Researcher: The target is the ribosomal silencing factor RsfS from Chloroflexota.

Target sequence: MLTGIEISRYIANLALLKDADDIVVFDMRPVVSFTDYFVIMTAETTRQANAIADDIKSKLKQKDVKLYSKQGNFNGGWVVLDYSFIMIHIFGESQRKYYNLEGFWKESIEVLRIQ

Starting minibinder sequence: MEDEEEERERAEELREELEELYEEFKELAERAGSKEAEEFVEEFEKLLEYFRENGGDDFEELINALLFLRFILRKLIRLIEKMFRERQ

Predicted complex (target, then binder):
């Protein structure tokens, strides 16, 4: 059974292969009660964001890791994939800076960054 | 023009749903009466206030923020409900 951090790193590598930008994994356990990890990344287009999300869903399904829900849409520059213990955020560049979740939860622990 | 009106209506429906769910959440937390439940309310209220100031400039961005808030609120409600089940 893969750990949450092992799955988070796997997700980050999948996103890299789909050319997502500025991929970061945060340990959220010190700052929130509702999840263990965030994986945050930037996509340039809706097509790219959908390709990243579809690949992640397909590959995690092969490892018996179930998607619980998908929230948002990339027309607003922000999609969330909920895996319960991991939340994946796919942002547009401007929306990532605007919402600034990384600044709001700055007490979280960065465990991986792929630029 | 009709797409913008549909987005506006959806945002308003989400805001109303969120308000109802938030009141339910506060009532549930009050009944639990534990420090953990109080911390969940504080956690959500910080997030809610943040998005009141930073929710987006158009309806698509606002809808995404409201969906995220609703999603987080549902997760926190489930944590409180789990606490009740474990008392049995």
């Amino acid at each position: 059974m893969l750990t949450g951090i092992e799955i988070s790193r796997y997700i980050a590598n999948l996103a890299l292969l789909k050319d997502a930008d500025d991929i970061v994994v945060f340990d959220m356990r010190p700052v929130v009660s509702f999840t263990d990890y965030f994986v945050i990344m930037t996509a340039e287009t809706t097509r790219q964001a959908n390709a990243i999300a579809d690949d992640i869903k397909s590959k995690l399904k092969q490892k018996d890791v179930k998607l619980y829900s998908k929230q948002g849409n990339f027309n607003g520059g922000w999609v969330v994939l909920d895996y319960s213990f991991i939340m994946i955020h796919i942002f547009g560049e401007s929306q990532r800076k605007y919402y600034n979740l990384e600044g709001f939860w700055k007490e979280s622990i960065e465990v991986l960054r792929i630029q | 023009m009709e797409d913008e009106e549909e987005e506006r209506e959806r945002a308003e429906e989400l805001r109303e749903e969120l308000e109802e769910l938030y009141e339910e959440f506060k009532e549930l937390a009050e009944r639990a009466g534990s420090k953990e439940a109080e911390e969940f309310v504080e956690e959500f209220e910080k997030l809610l206030e943040y998005f009141r100031e930073n929710g987006g400039d158009d309806f698509e961005e606002l809808i995404n923020a409201l969906l995220f808030l609703r999603f987080i609120l549902r997760k926190l409600i489930r944590l409180i409900e789990k606490m009740f089940r474990e008392r049995q």

Modeller: All structures and binding outcomes here are computed predictions, not measurements.

Researcher: The first round changes the binder's leucine 47 to phenylalanine, aspartate 57 to lysine and glutamate 61 to proline. Is the variant at least as good as the starting sequence?

Modeller: No, it is predicted to fall far short. In helix 3, Pro61 rests against target Tyr98 and Tyr99 but lacks glutamate's hydrogen bond to target Gln95. Phe47 keeps leucine's partners, and Lys57 makes no lasting contact. Binder Phe51 and Asn64 stop packing against target Trp78, so the helices may sit less snugly. The starting design remains the parent sequence.

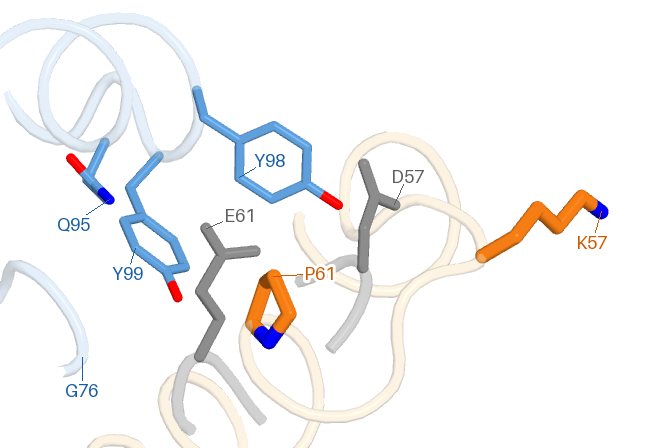
Glutamate 61 to proline and aspartate 57 to lysine near target Gln95, Tyr98 and Tyr99, with old side chains gray, new ones orange and target residues blue. In every panel, a dashed line is a polar contact in that particular model; the text follows the consensus of the predictions, so the two can differ.

Researcher: Do leucine 47 to phenylalanine, phenylalanine 51 to glycine, phenylalanine 71 to methionine and leucine 79 to glutamate leave binding intact?

Modeller: No, they severely impair predicted binding. Gly51 strips helix 2 of a ring that lay against target Trp78 and Tyr99. Phe47 trades target Trp105 for Tyr99, and Glu79 only grazes target Ser33. Met71 adds target Val80, but the individual effects cannot be separated.

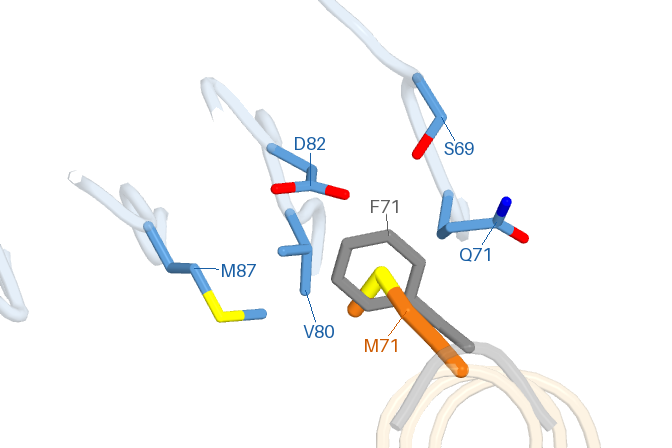
Phenylalanine 71 to methionine beside target Gln71, Val80, Asp82 and Met87.

Researcher: Say we introduce leucine 47 to tyrosine, asparagine 54 to methionine, glutamate 60 to arginine and phenylalanine 68 to arginine. Gain, loss or no real change?

Modeller: A large predicted loss, with no reliable binding arrangement. In the parent, binder Phe68 nestles among target Trp78, Met87, His89 and Trp105. Burying a charge there is plausibly costly, though the other changes may contribute.

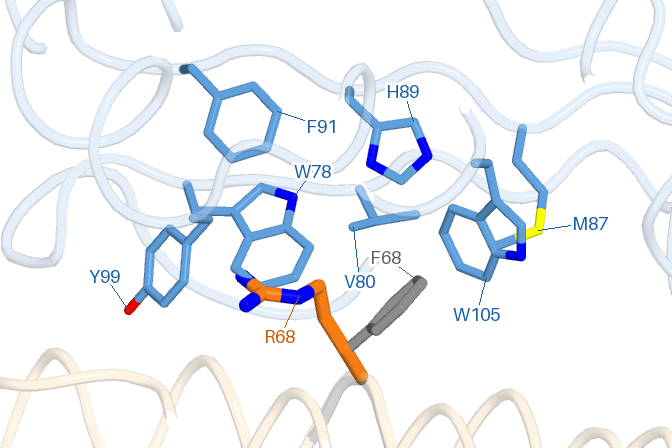
Phenylalanine 68 to arginine, overlaid on the parent's pose, near target Trp78, Met87, His89 and Trp105.

Researcher: If glutamate 60 to aspartate, alanine 65 to valine and isoleucine 72 to valine were the only differences, would binding stay the same?

Modeller: No, it is expected to increase, and this becomes the parent sequence. Val65 in helix 3 reaches target Tyr99, which alanine only brushed, perhaps filling a hydrophobic gap. Asp60 loses a hydrogen bond to target Asn73, and Val72 keeps target Phe34 but releases Met87. No single change can claim the gain.

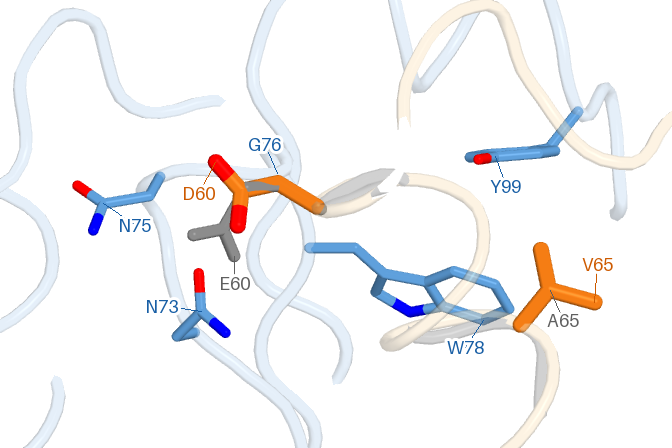
Glutamate 60 to aspartate and alanine 65 to valine near target Asn73, Asn75 and Tyr99.

Researcher: Are leucine 47 to glutamine, asparagine 64 to serine and phenylalanine 71 to tyrosine likely to gain or lose affinity?

Modeller: Likely to lose a great deal, and the model cannot place the binder confidently. Gln47 puts a polar group where leucine met target Phe104 and Trp105. Serine may be too short for Asn64's hydrogen bonds to the target backbone at Asn73, Gly76 and Trp78. Tyr71 adds a hydroxyl that would need a partner.

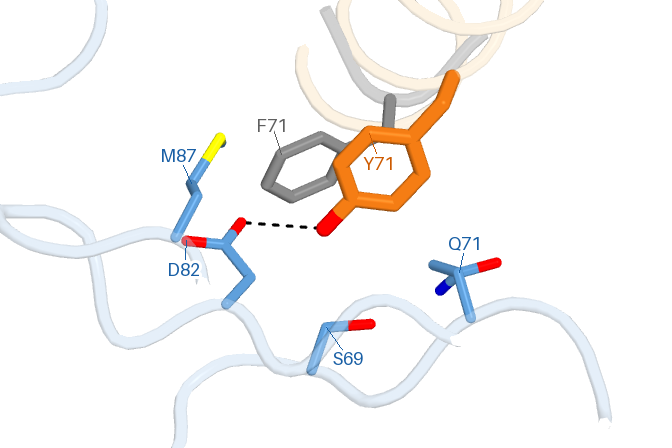
Phenylalanine 71 to tyrosine beside target Gln71, Asp82 and Met87.

Researcher: Choose a label for phenylalanine 71 to methionine alone: beneficial, detrimental or neutral.

Modeller: Beneficial in the prediction, so it joins the parent sequence. Met71 keeps target Gln71, Asp82 and Met87 and adds Val80. A flexible chain probably follows these strands better than a rigid ring. Nearby, binder Lys75 gains a hydrogen bond to the backbone of target Ser84, and binder Leu76 meets target Phe34. The second round's loss therefore probably came from its other changes.

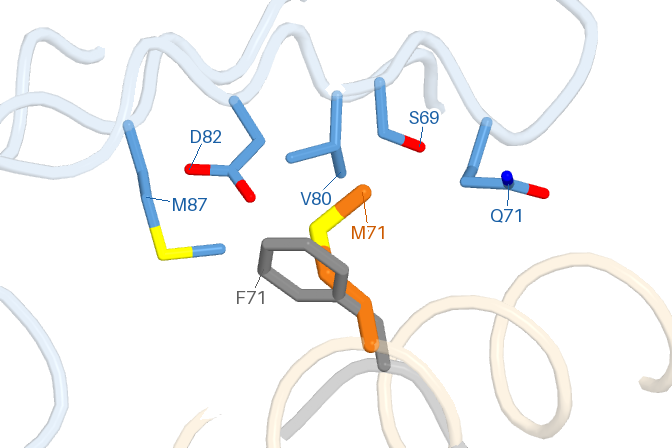
Phenylalanine 71 to methionine among target Gln71, Val80, Asp82 and Met87.

Researcher: I need something at least as good as the parent sequence. Does glutamate 43 to glutamine clear that bar?

Modeller: Yes, it roughly matches it in the model, and the parent stays. Both side chains lie against target Val32 and hydrogen-bond to Ser33, so this helix 2 position apparently needs no charge.

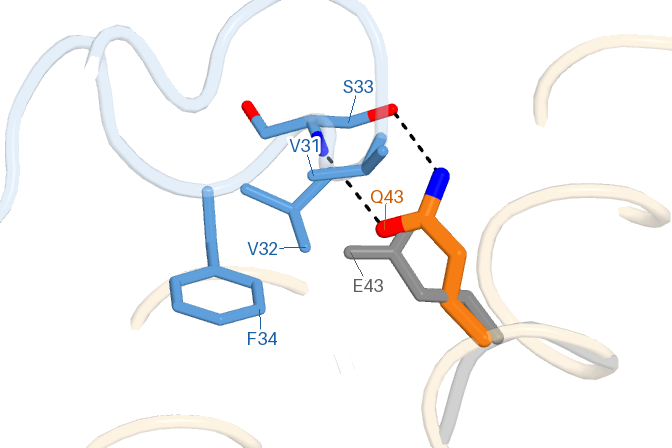
Glutamate 43 to glutamine beside target Val32 and Ser33.

Researcher: Does binding survive phenylalanine 40 to alanine, glutamate 43 to glutamine, asparagine 54 to isoleucine and asparagine 64 to aspartate?

Modeller: Yes, predicted binding is essentially untouched, and none is kept. Ala40 lets go of target Ser33, while Asp64 still leans on target Trp78 but loses asparagine's backbone hydrogen bonds. In the binder's loop, Ile54 adds packing with target Tyr99 and a backbone hydrogen bond to Tyr98, which may compensate.

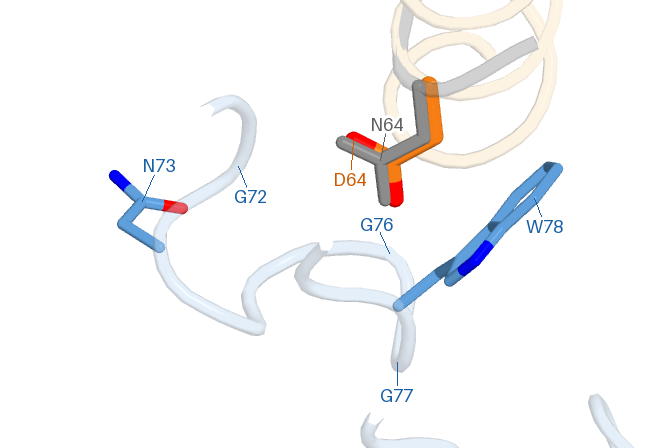
Asparagine 64 to aspartate near target Asn73, Gly76 and Trp78.

Researcher: Suppose we combine glutamate 43 to glutamine, glycine 56 to proline, asparagine 64 to aspartate and leucine 67 to glycine. Gain, loss or neither?

Modeller: A predicted gain, and all four enter the parent sequence. Pro56 settles against target Tyr99, and binder residues 54 and 55 form backbone hydrogen bonds to target Tyr98, perhaps because proline stiffens the loop. Asp64 bonds to the backbone of target Trp78, though no longer to Asn73 or Gly76. Gln43 holds its contacts, and position 67 remains marginal. The credit belongs to the combination.

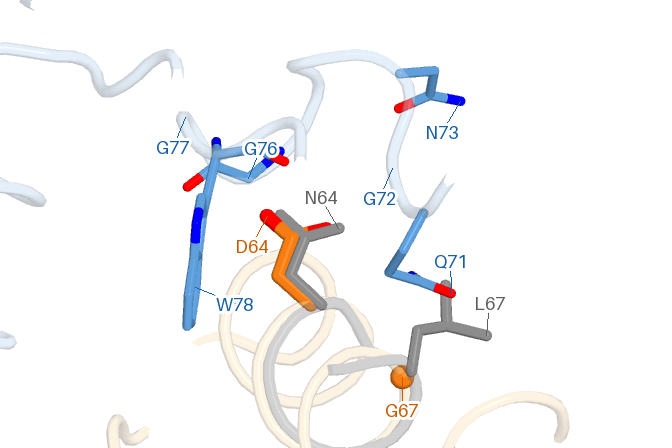
Asparagine 64 to aspartate and leucine 67 to glycine near target Gln71, Gly76 and Trp78.

Researcher: Would binding remain the same with aspartate 60 to leucine, valine 65 to isoleucine, phenylalanine 68 to tyrosine and leucine 79 to lysine?

Modeller: No, it is computed to decrease. Leu60 leaves target Asn75, and Tyr68 exchanges target Trp105 for Val80 and Leu101, possibly shifting to accommodate its hydroxyl. Binder Leu47 also loses Trp105. Ile65 retains target Tyr99 and Lys79 gains a hydrogen bond to target Ser33, apparently without making up the difference.

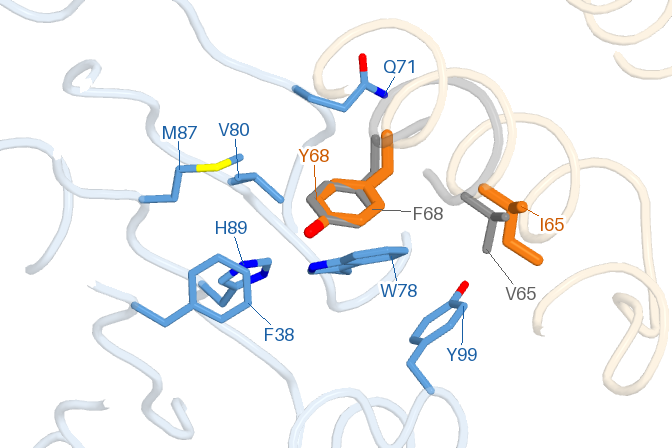
Phenylalanine 68 to tyrosine and valine 65 to isoleucine near target Trp78, Val80, His89 and Tyr99.

Researcher: Would you expect alanine 29 to valine, lysine 46 to aspartate and leucine 76 to tyrosine to raise or lower affinity?

Modeller: Neither; predicted affinity holds, and the parent stays. Position 29 in helix 1 has no stable contact, and position 46 only skims target Phe104, which may explain why reversing its charge is tolerated. Tyr76 covers target Phe34 as leucine does.

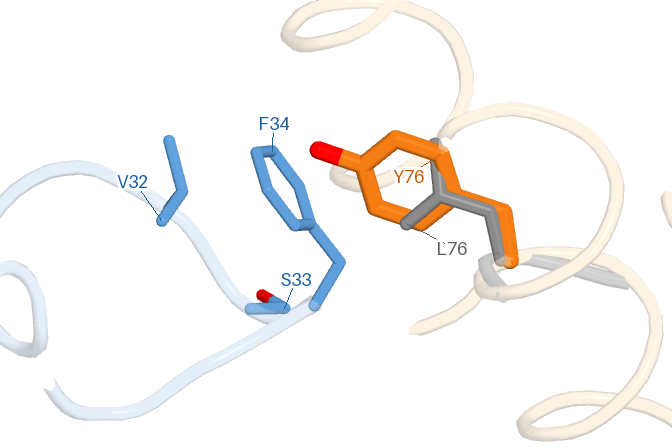
Leucine 76 to tyrosine beside target Ser33 and Phe34.

Researcher: How would you label lysine 46 to proline, phenylalanine 51 to methionine, phenylalanine 84 to isoleucine and arginine 87 to glutamine?

Modeller: Neutral in the model, so none is adopted. Met51 largely surrenders phenylalanine's packing with target Trp78 and Tyr99, and proline usually strains a helix, so the contacts don't readily explain this tolerance. Binder positions 84 and 87 lie off the interface.

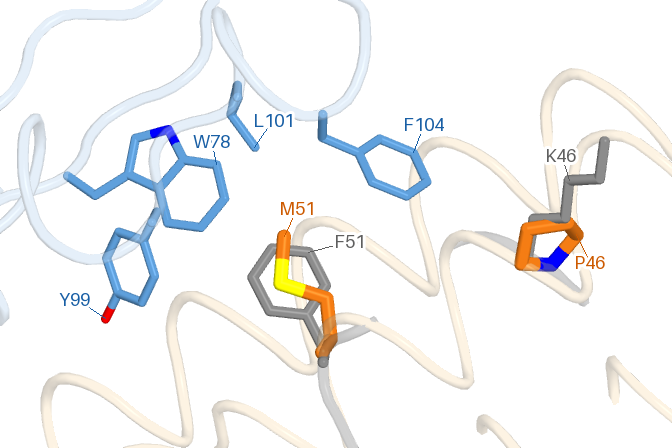
Phenylalanine 51 to methionine and lysine 46 to proline near target Trp78, Tyr99 and Phe104.

Researcher: Does a variant with tyrosine 50 to alanine, glycine 67 to tyrosine and phenylalanine 68 to tryptophan at least equal the parent sequence?

Modeller: No, the prediction puts it far below. Ala50 cannot make tyrosine's hydrogen bond to the backbone of target Tyr99. Tyr67 meets target Gln71, while Trp68 spreads to target Phe34, Phe38, Val80 and Met87 but loses Trp105. The extra bulk may disturb the fit despite touching more of the target.

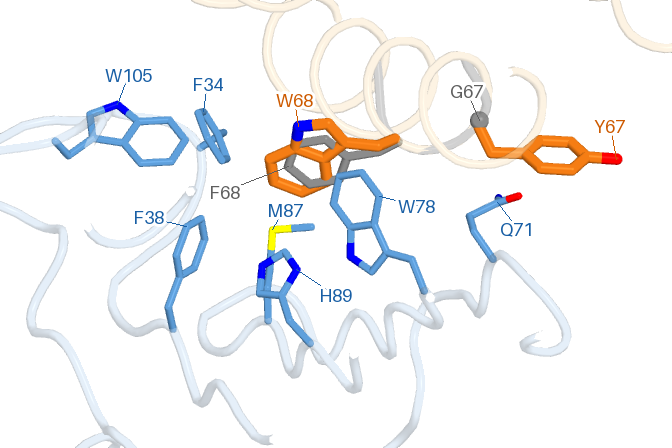
Phenylalanine 68 to tryptophan and glycine 67 to tyrosine near target Phe34, Gln71, Trp78 and Trp105.

Researcher: Is binding preserved with phenylalanine 51 to serine, isoleucine 63 to alanine, aspartate 64 to threonine and phenylalanine 68 to histidine?

Modeller: No, modelled binding is badly impaired, and no dependable complex emerges. The parent's Phe51, Asp64 and Phe68 all touch target Trp78. Replacing both phenylalanines with smaller polar residues probably removes much of its hydrophobic cover.

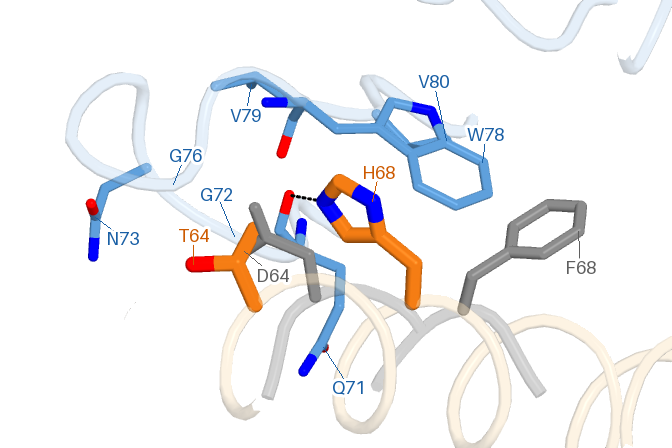
Phenylalanine 68 to histidine and aspartate 64 to threonine near target Gly76, Trp78 and Val80.

Researcher: Say we build in glutamate 61 to phenylalanine, valine 65 to alanine, glycine 67 to alanine and leucine 76 to lysine. Gain, loss or no change?

Modeller: A large computed loss. Phe61 lies against target Tyr98 and Tyr99 but forfeits the hydrogen bond to Gln95, and Ala65 scarcely reaches Tyr99. Ala67 meets target Gln71. Lys76 swaps packing on target Phe34 for a hydrogen bond to Ser33, while binder Phe40 and Gln43 lose contacts with that target loop. Both ends of the interface seem to suffer.

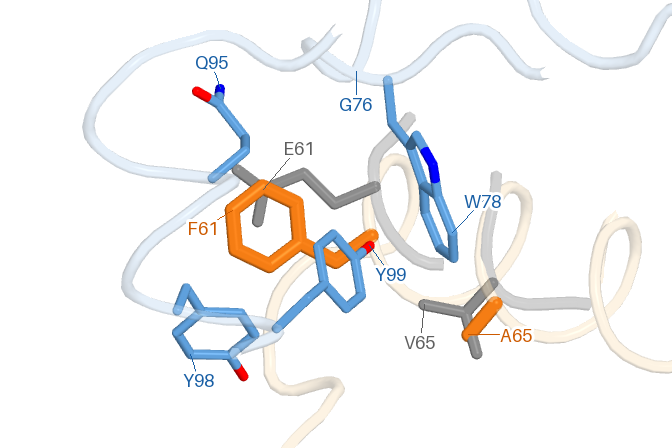
Glutamate 61 to phenylalanine and valine 65 to alanine near target Gln95, Tyr98 and Tyr99.

Researcher: With only phenylalanine 25 to leucine, asparagine 54 to isoleucine and glycine 55 to methionine, would binding remain the same?

Modeller: Yes, it is predicted to stay about level, so the parent stands. Ile54 adds packing with target Tyr98 and Tyr99, but Met55 loses glycine's backbone hydrogen bond to Tyr98, and binder Pro56 leaves Tyr99. These may cancel. Leu25 sits away from the target.

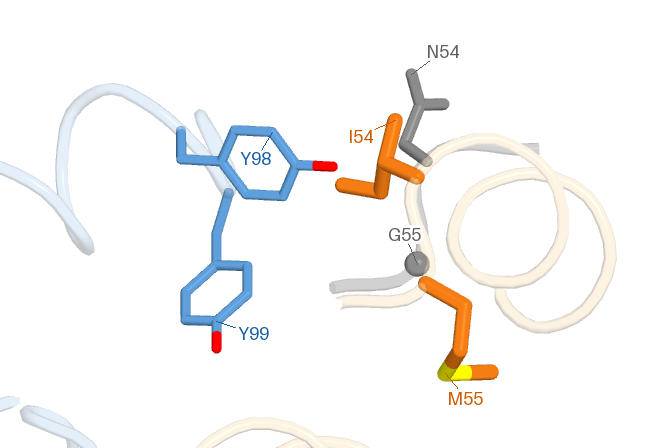
Asparagine 54 to isoleucine and glycine 55 to methionine beside target Tyr98 and Tyr99.

Researcher: Which design is best overall?

Modeller: The ninth round's, which also carries the changes from the fourth and sixth. It has a confidently modelled interface and is predicted to bind far better than the start.

Final sequence: MEDEEEERERAEELREELEELYEEFKELAERAGSKEAEEFVEQFEKLLEYFRENGPDDFDELIDVLGFLRMVLRKLIRLIEKMFRERQ

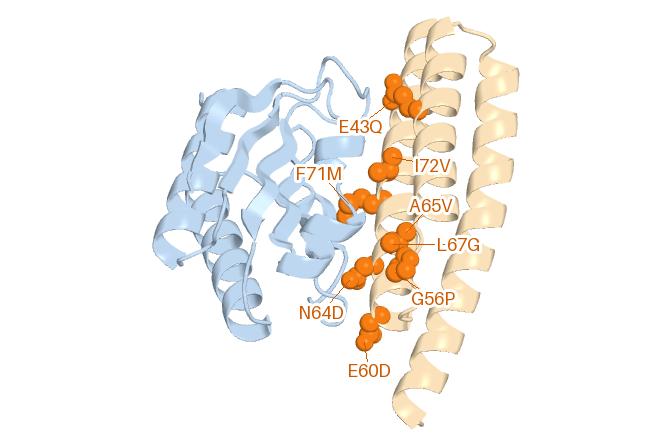
The final complex, with the target pale blue, the binder pale orange and side chains that differ from the start as orange spheres.

Researcher: What does this target want from a binder?

Modeller: The predictions favor hydrophobic cover for its aromatic surface: binder Phe68 against target Trp78, His89 and Trp105, Leu47 against Phe104 and Trp105, and Val65 and Pro56 against Tyr99. Binder position 51 works with phenylalanine or methionine, and positions 72 and 76 suit nonpolar cover for target Phe34. The best-isolated preference is flexible methionine over phenylalanine at binder position 71.

Around that core, they favor polar anchors: binder Gln43 or Glu43 to target Ser33, Tyr50 to the Tyr99 backbone, Glu61 to Gln95, Asp64 or Asn64 to the Trp78 backbone, and Lys75 in a salt bridge with Asp82.

They argue against polar or larger residues at binder positions 47 and 68, tiny ones at 50 and 51, and giving up Glu61's hydrogen bond. Those changes always came with others, so each warning is an inference.